Interviewer: What surface of the target does this minibinder cover?

Designer: Its two helices lie across a largely hydrophobic face of a CENP-V/GFA domain-containing protein, rich in methionines and aromatic rings and fringed by polar loops. Every structure and binding outcome here is predicted by computation, and none is measured.

Interviewer: The target sequence is: MDEIALPLEGTCRCGATRFRITAAPMMTAACHCTGCQRMSSSAFSLTAMVQAEGFELLQGEPVLGGLRNPELQHSFCPACLTWMFTRLPEHGMVNVRPTMFDDLSWFSPFIETWTKTKLPWAQTGATHGFEEFPPMERFGELMADYAQRRG

The starting binder, our first running best, is: GKDDDDDDEDLKKIKKLKKKLKEYRKFYRKAKKAYKKILKSDDGDDDDIEKAKYLMAMAVVMIMGDPHLIEQILVLERRRR

The two are predicted to dock like this:
């Protein structure tokens, strides 16, 4: 995994919303669930998980979309309706759609989740895949592997 | 009577999904508590602190995998309105 150059800015499709991260993602993922497929209009969604302290909105006023759940604040540009990131305020995390970043050269998914609804042709190159989500007994192993590959 | 009503099946599924969500949130709180305990340790070396940070991050990954569960619950609850 290539080292990320921080700070790193991102934008929606139209440029009306801009943001940046100042902390390296703690995890990167692809999700094949049908909700993610619908939200992304794609075979899967992509995520870079960033601590909220390392995320800053620079320009624009995102609006909530999706199911508009206060625990999962899917944030869209009001002008172009790009899904840019999802805030998880109770966990202090912001899940950024990595295709919003100006530089995507560092990104690859480390895990992929919900492969039970994966389209057969959709290959992400993720290091680890799970039919639904990682079992708890594998957490230490996965985090050690992620940390080793990052560093 | 028989419980083949769509509303009854949705209630059963909601109950199962909420139970699973509670289990993952419990794991997150347990990982967070362990992380805070390591930070307060007099013998906390850099490796122990780093491992605790990654356990917390993995607990957050579990909650992220559970956005699927949260949204499944919301879809089912909205169908009952």
């Amino acid at each position: 995994m290539d080292e990320i150059a921080l700070p790193l800015e991102g934008t929606c499709r139209c440029g009306a919303t801009r943001f940046r991260i100042t902390a390296a993602p703690m995890m990167t993922a692809a999700c094949h669930c049908t909700g993610c497929q619908r939200m992304s209009s794609s075979a899967f969604s992509l995520t870079a998980m960033v601590q909220a302290e390392g995320f800053e909105l620079l320009q624009g006023e995102p609006v909530l979309g999706g199911l508009r759940n206060p625990e999962l604040q899917h944030s869209f540009c009001p002008a172009c309706l790009t899904w840019m990131f999802t805030r998880l305020p109770e966990h202090g995390m912001v899940n950024v759609r990595p295709t919003m970043f100006d530089d995507l050269s560092w990104f690859s998914p480390f895990i992929e989740t919900w492969t039970k609804t994966k389209l057969p042709w959709a290959q992400t190159g993720a290091t680890h895949g799970f039919e639904e989500f990682p079992p708890m007994e594998r957490f230490g192993e996965l985090m050690a592997d992620y940390a080793q590959r990052r560093g | 009577g028989k419980d083949d009503d769509d509303d009854d099946e949705d209630l059963k599924k909601i109950k199962k999904l909420k139970k699973k969500l509670k289990e993952y949130r419990k794991f997150y709180r347990k990982a967070k508590k362990a992380y805070k305990k390591i930070l307060k340790s007099d013998d906390g070396d850099d490796d122990d602190i780093e491992k605790a940070k990654y356990l917390m991050a993995m607990a957050v990954v579990m909650i992220m995998g559970d956005p699927h569960l949260i949204e499944q619950i919301l879809v089912l609850e909205r169908r009952r309105r």

Are the binder substitutions Phe27Tyr, Met58Leu and Val60Thr together neutral for binding?

Designer: Yes, they are predicted to be about neutral, so the starting design stays. Each new side chain keeps one target partner: Tyr27 holds Met136 but loses Phe139, Leu58 holds Phe139 but loses Leu142 and Met143, and Thr60 holds Met49 but loses Met93. The contacts don't explain why this costs so little.

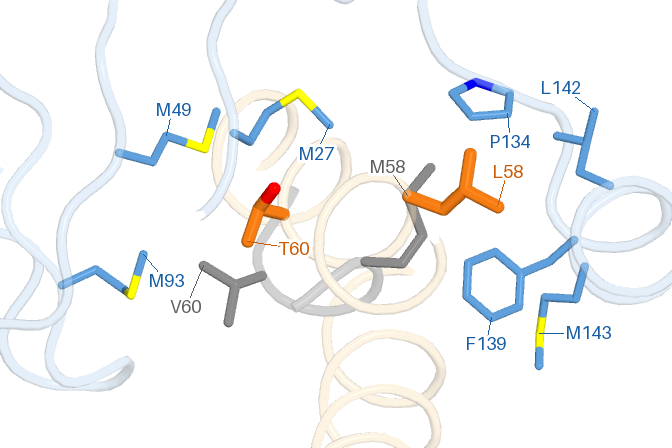
Met58Leu and Val60Thr, with old side chains gray, new ones orange and target residues, including Met49 and Phe139, blue. Each close-up shows one of several predicted models, with close polar atoms joined by dashes; the text goes by what most predictions agree on, which may be fewer bonds.

Interviewer: Rank Leu21Lys, Val60Thr, Met62Ala and Pro67Ala against the running best: which binds more strongly?

Designer: The variant is predicted to be far stronger and becomes the running best. Lys21 forms a salt bridge with target Glu71, where leucine had no stable partner. Thr60 meets target Met26, Met27 and Met49, while Ala67 keeps proline's contact with target Leu72. Ala62 only grazes target Phe139, yet binder Ile63 and Met64 gain contacts. Removing bulk may let the helix settle better, though no substitution can be credited alone.

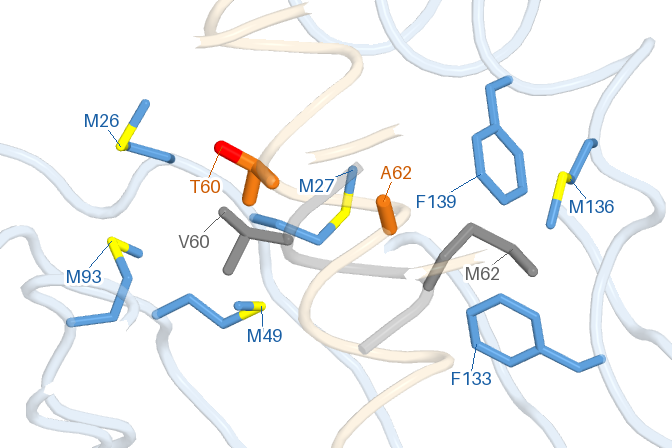
Val60Thr and Met62Ala with target Met26, Met27, Met49 and Phe139.

Interviewer: Would Ala62Met, His68Asp and Ile70Gln be a gain or a loss?

Designer: A predicted loss. Met62 reaches target Phe133 and Phe139, Asp68 trades target Trp114 for a hydrogen bond to the Gly35 backbone, and Gln70 leaves target Glu71 and Leu72 for Leu67. The binder shifts, and its Lys21 and Arg25 lose their salt bridges, which may outweigh the new polar contacts.

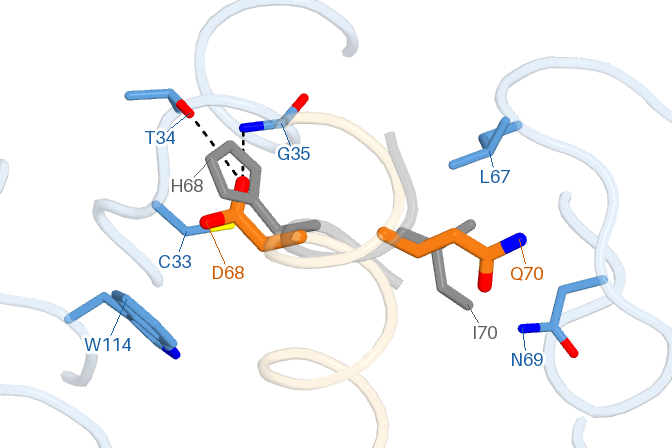
His68Asp and Ile70Gln near target Gly35, Leu67 and Trp114, with the old binder overlaid on the new pose.

Interviewer: Is combining Val61Leu, His68Glu and Ile70Leu neutral?

Designer: No, it's modelled as beneficial, and all three carry forward. Leu61 gives up valine's contact with target Phe133 but adds Met27 and Leu142 to Phe139 and Met143, plausibly filling that hydrophobic pocket better. Glu68 leaves target Cys33 and Trp114 to hydrogen-bond with Thr113 and lie against Phe133. Leu70 keeps isoleucine's partners.

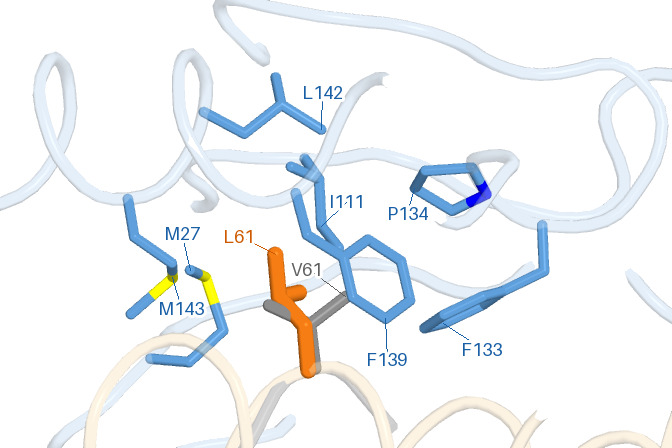
Val61Leu among target Met27, Phe139, Leu142 and Met143.

Interviewer: Which binds more strongly, the running best or a variant with Tyr54Phe, Ile63Tyr and Ala67Ser?

Designer: The running best, by a wide predicted margin. Ile63 sits against target Met49, His91 and Met93, whereas tyrosine abandons both methionines and hydrogen-bonds to target Glu71. The binder shifts, taking Phe54 from target Gly140 toward Met27, Phe110 and Tyr146, while Ser67 makes only glancing contacts. A large, polar-tipped ring may fit position 63 poorly.

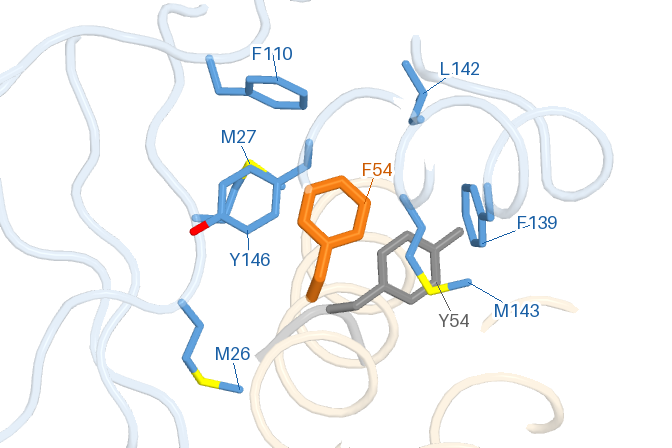
Tyr54Phe near target Met27, Phe110 and Tyr146, with the old binder overlaid on the new pose.

Interviewer: Would Ala62Leu with Leu74Phe be a gain or a loss?

Designer: A large computed loss. Leu62 presses on target Phe139, which alanine only brushes, while Phe74 loses target Asn69 and most of its hold on Leu67. The binder sits differently, perhaps because the added bulk doesn't fit.

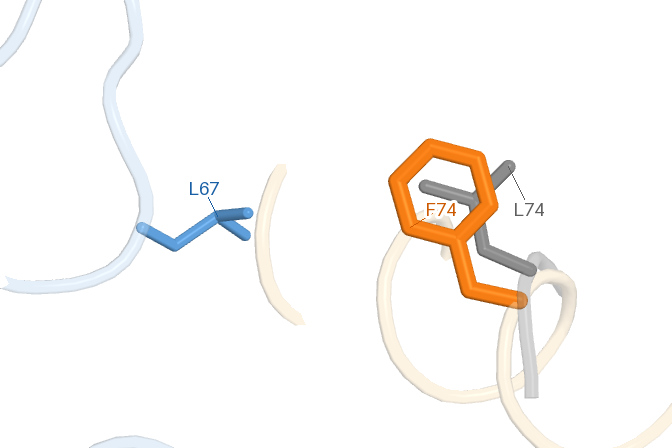
Leu74Phe beside target Leu67, with the old binder overlaid on the new pose.

Interviewer: Is Ala62Gln with Glu71Leu a neutral change?

Designer: No, it's predicted to be highly detrimental. Gln62 hydrogen-bonds to the backbone of target Pro134, but binder position 71 loses its hydrogen bond to target His74 and moves from Leu72 to Leu67. Again, a larger residue at 62 accompanies a different binding arrangement.

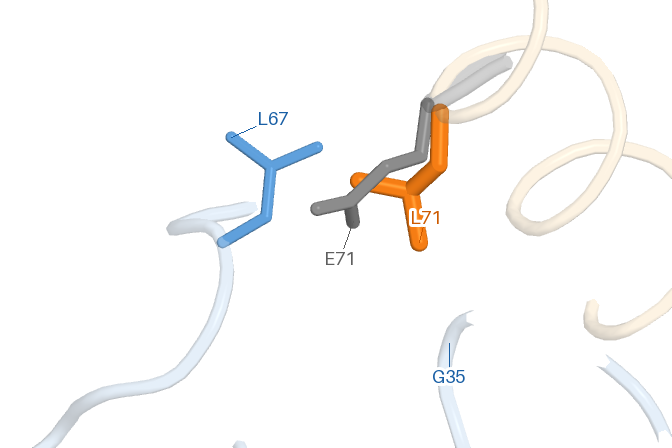
Glu71Leu near target Gly35 and Leu67, with the old binder overlaid on the new pose.

Interviewer: How does Lys16Arg with Gln72Asn rank against the running best?

Designer: The variant appears stronger in the model and takes over. Lys16 has no lasting contact, whereas arginine forms a salt bridge with target Glu132, despite the nearby positive charge of target Lys116. Asn72 keeps glutamine's contacts with target Cys33 and Trp114, so the bridge seems the likelier contributor.

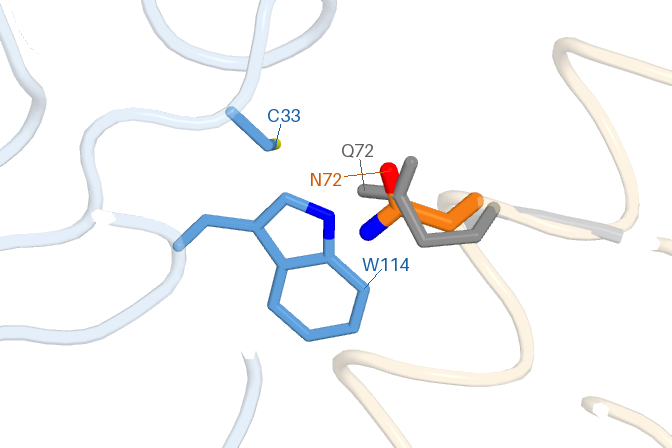
Gln72Asn beside target Cys33 and Trp114.

Interviewer: Would Leu61Phe with Ala67Gly help or hurt binding?

Designer: It's expected to hurt. Phe61 keeps leucine's partners and adds target Ile111 and Pro134, but Gly67 loosens the contact with target Leu88. The ring may crowd the pocket, or glycine may destabilize the helix.

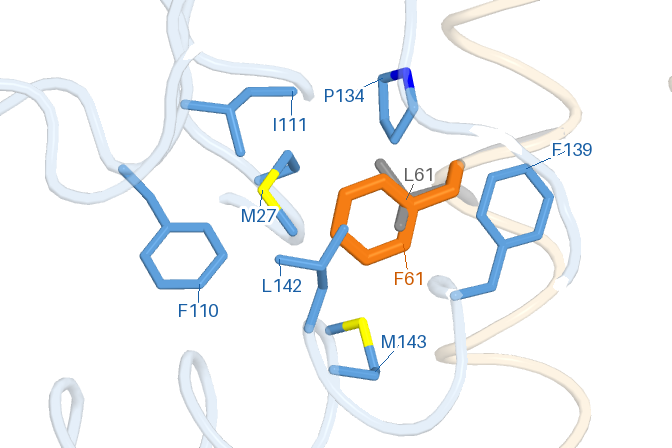
Leu61Phe among target Met27, Ile111, Pro134 and Phe139.

Interviewer: Is Met56Lys with Ala62Pro neutral?

Designer: No, the predicted harm is large. Lys56 loses methionine's faint contact with target Met26, Pro62 rests on target Phe139, and binder Ala57 loses target Met143. Those changes are modest, so I suspect that proline, lacking a backbone amide hydrogen, disturbs the helix.

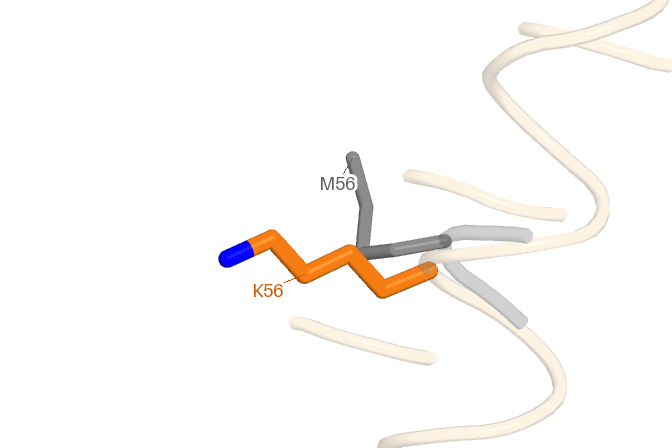
Met56Lys, with no target residue near enough to draw.

Interviewer: Rank Phe27Gln, Met58His, Leu61Ile and Leu74Phe against the running best.

Designer: The running best is predicted to bind far more strongly. The variant can't be placed reliably, so its contacts are unknown. Phe27 normally covers target Met136, and Met58 covers target Phe139 and Gly140. More polar replacements probably suit that greasy patch poorly.

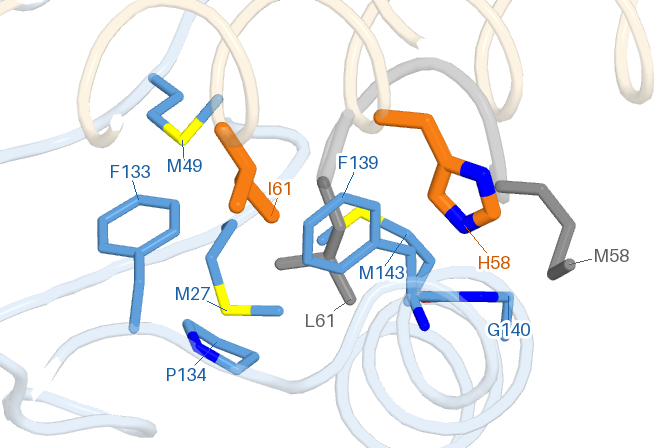
Leu61Ile and Met58His with target Met27, Phe139, Gly140 and Met143.

Interviewer: Would Arg16Lys, Arg25Phe, Tyr54Leu and Asn72Phe be a gain or a loss?

Designer: A large predicted loss, with no trustworthy structure to explain it. The variant replaces the arginines that pair with target Glu132 and Glu90, along with the residues touching target Gly140, Cys33 and Trp114. Any of these could matter.

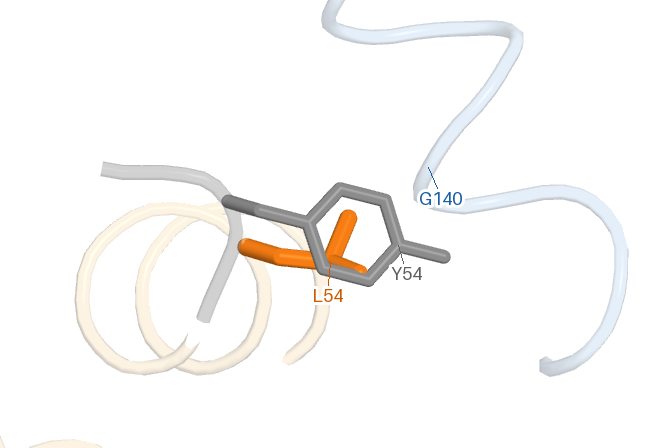
Tyr54Leu beside target Gly140.

Interviewer: Are Glu23Ala, Leu61Arg, Leu70Val and Arg78Ala neutral together?

Designer: No, they're computed to be very detrimental, and the binder's placement is uncertain. Binder Glu23 and Arg78 have only marginal contacts to lose, and Leu70 touches target Leu72. My main suspect is Arg61, which puts a charge where leucine sits among hydrophobic side chains.

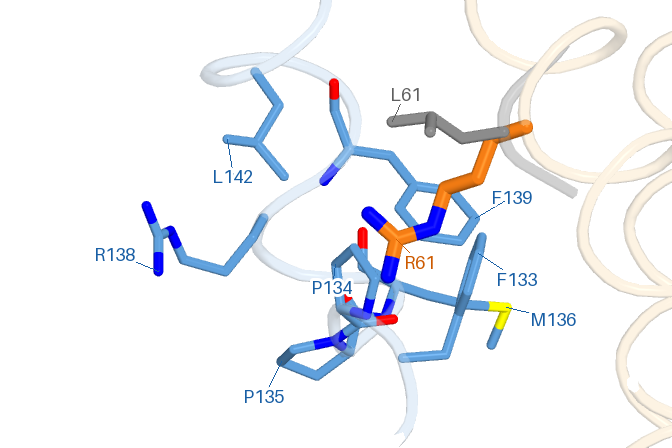
Leu61Arg near target Phe133, Phe139 and Leu142, with the variant overlaid on the earlier pose.

Interviewer: Which is stronger, the running best or Arg25Lys with Leu61Met?

Designer: Neither; their predicted binding looks equivalent, so the running best stays. Lys25 preserves the salt bridge to target Glu90. Met61 occupies leucine's pocket, trading target Leu142 for Phe133 and Pro134. Both substitutions conserve the chemistry, which may explain the tie.

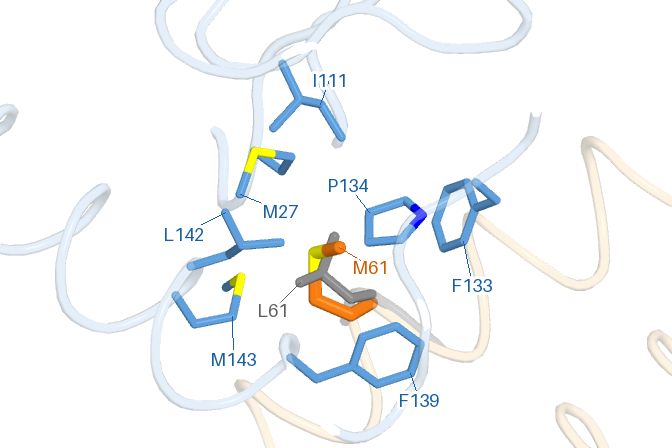
Leu61Met among target Met27, Phe133, Pro134 and Phe139.

Interviewer: Would Asp66Leu with Leu70Ala be a gain or a loss?

Designer: Neither one, by prediction, and they aren't kept. Leu66 exchanges a hydrogen bond to target His91 for contact with Phe133, while Ala70 lets go of target Leu72. The binder shifts, and new contacts with target Met26 and Met143 may compensate.

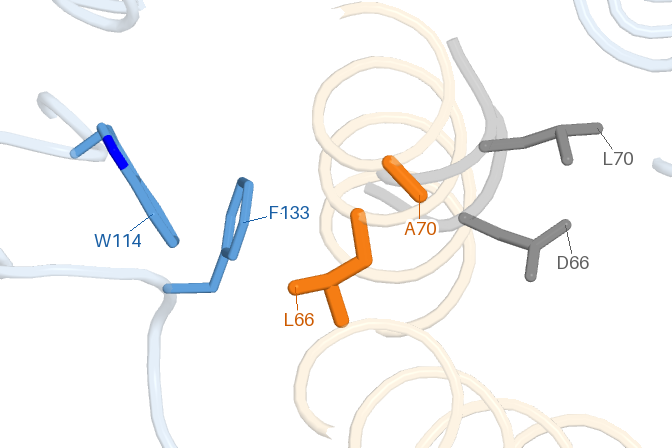
Asp66Leu and Leu70Ala with target Trp114 and Phe133, the old binder overlaid on the new pose.

Interviewer: Is Tyr24Phe with Glu68Ile neutral?

Designer: Yes, about neutral in the model, so nothing carries forward. Hydrogen bonds to target Thr113 and the Pro134 backbone disappear. However, Phe24 still covers target Phe133, Met136 and Phe139, and Ile68 lies against target Thr113, Trp114 and Phe133. Nonpolar contact can apparently stand in for those bonds.

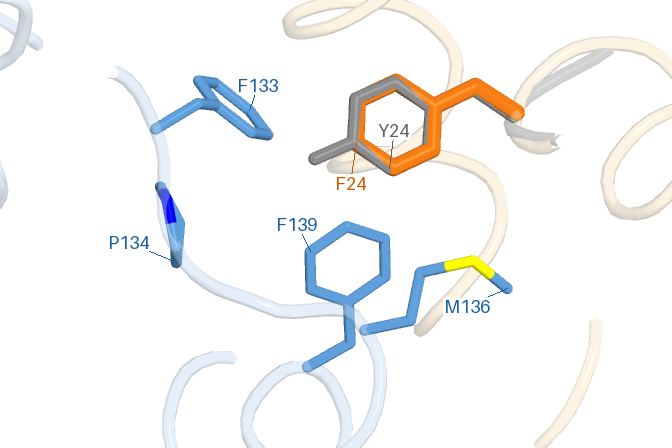
Tyr24Phe with target Phe133, Pro134, Met136 and Phe139.

Interviewer: How does Leu61Trp with Glu71Tyr rank against the running best?

Designer: The running best has the stronger predicted binding. Trp61 leaves leucine's pocket for target Met49, Ile111 and Phe133, suggesting it is too large. Tyr71 touches target Leu67 but forfeits the hydrogen bond to His74.

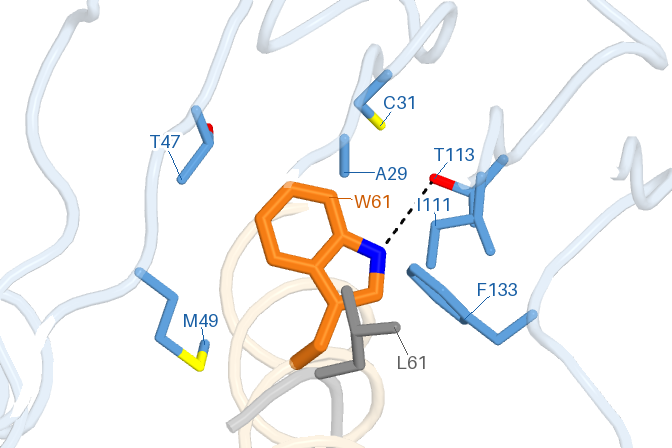
Leu61Trp near target Met49, Ile111 and Phe133, with the old binder overlaid on the new pose.

Interviewer: Would Tyr54Phe with Met56Lys be a gain or a loss?

Designer: A predicted gain, and both are kept. Phe54 retains target Gly140 and adds Ala144, a small nonpolar surface that may favor a ring without a hydroxyl. Lys56 rests on target Met26, which methionine only skims, presumably using its hydrocarbon stem. Binder Leu61 also trades target Met27 for Phe133. Each substitution appears earlier in a much poorer variant, which points suspicion at its companions there.

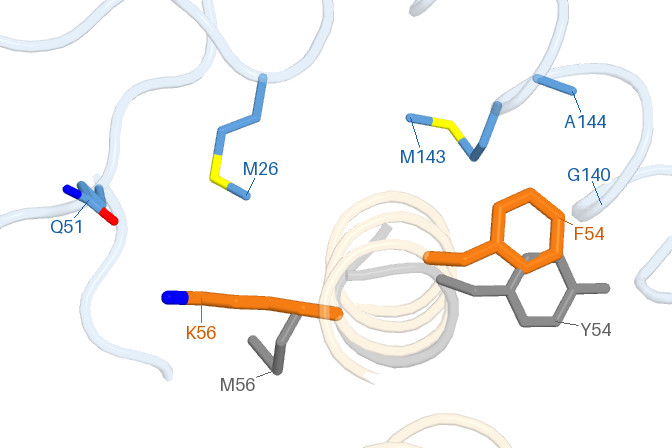
Tyr54Phe and Met56Lys with target Met26, Gly140 and Ala144.

Interviewer: Which design is best overall?

Designer: That one, predicted to bind far better than the start, with a confidently modelled interface. It carries Lys16Arg, Leu21Lys, Tyr54Phe, Met56Lys, Val60Thr, Val61Leu, Met62Ala, Pro67Ala, His68Glu, Ile70Leu and Gln72Asn.

Its sequence is: GKDDDDDDEDLKKIKRLKKKKKEYRKFYRKAKKAYKKILKSDDGDDDDIEKAKFLKAMATLAIMGDAELLENILVLERRRR

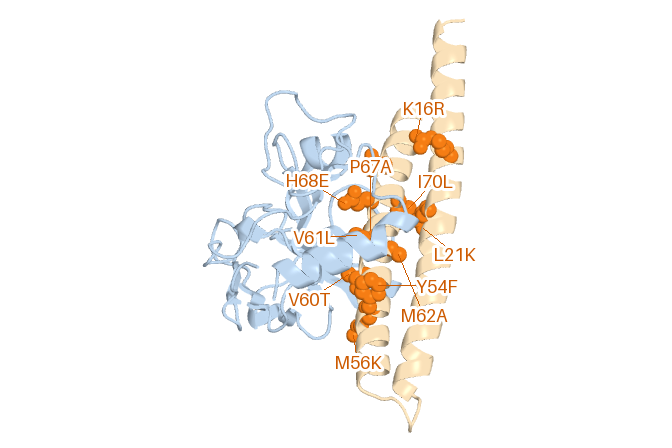
The final complex, with the target pale blue, the binder pale orange and side chains that differ from the start as orange spheres.

Interviewer: What does this target want from a binder?

Designer: The predictions favor a hydrophobic center. Binder Tyr24, Phe27, Met58 and Leu61 cover the patch around target Phe133, Met136 and Phe139, while binder Thr60, Ile63 and Met64 surround target Met49. In the binder, position 61 does best with leucine or methionine, 24 accepts tyrosine or phenylalanine, 62 and 67 favor alanine, and Phe54 works well alongside Lys56.

Around that center they favor matched polar partners: arginine at 16 for target Glu132, a positive charge at 25 for target Glu90, and glutamate at 71 for target His74. Binder position 68 accepts glutamate or isoleucine.

They argue against rings or charge at 61, anything larger than alanine at 62, tyrosine at 63, phenylalanine at 74, and glutamine at 27 with histidine at 58. Since every variant combines substitutions, each preference for a single position remains an inference.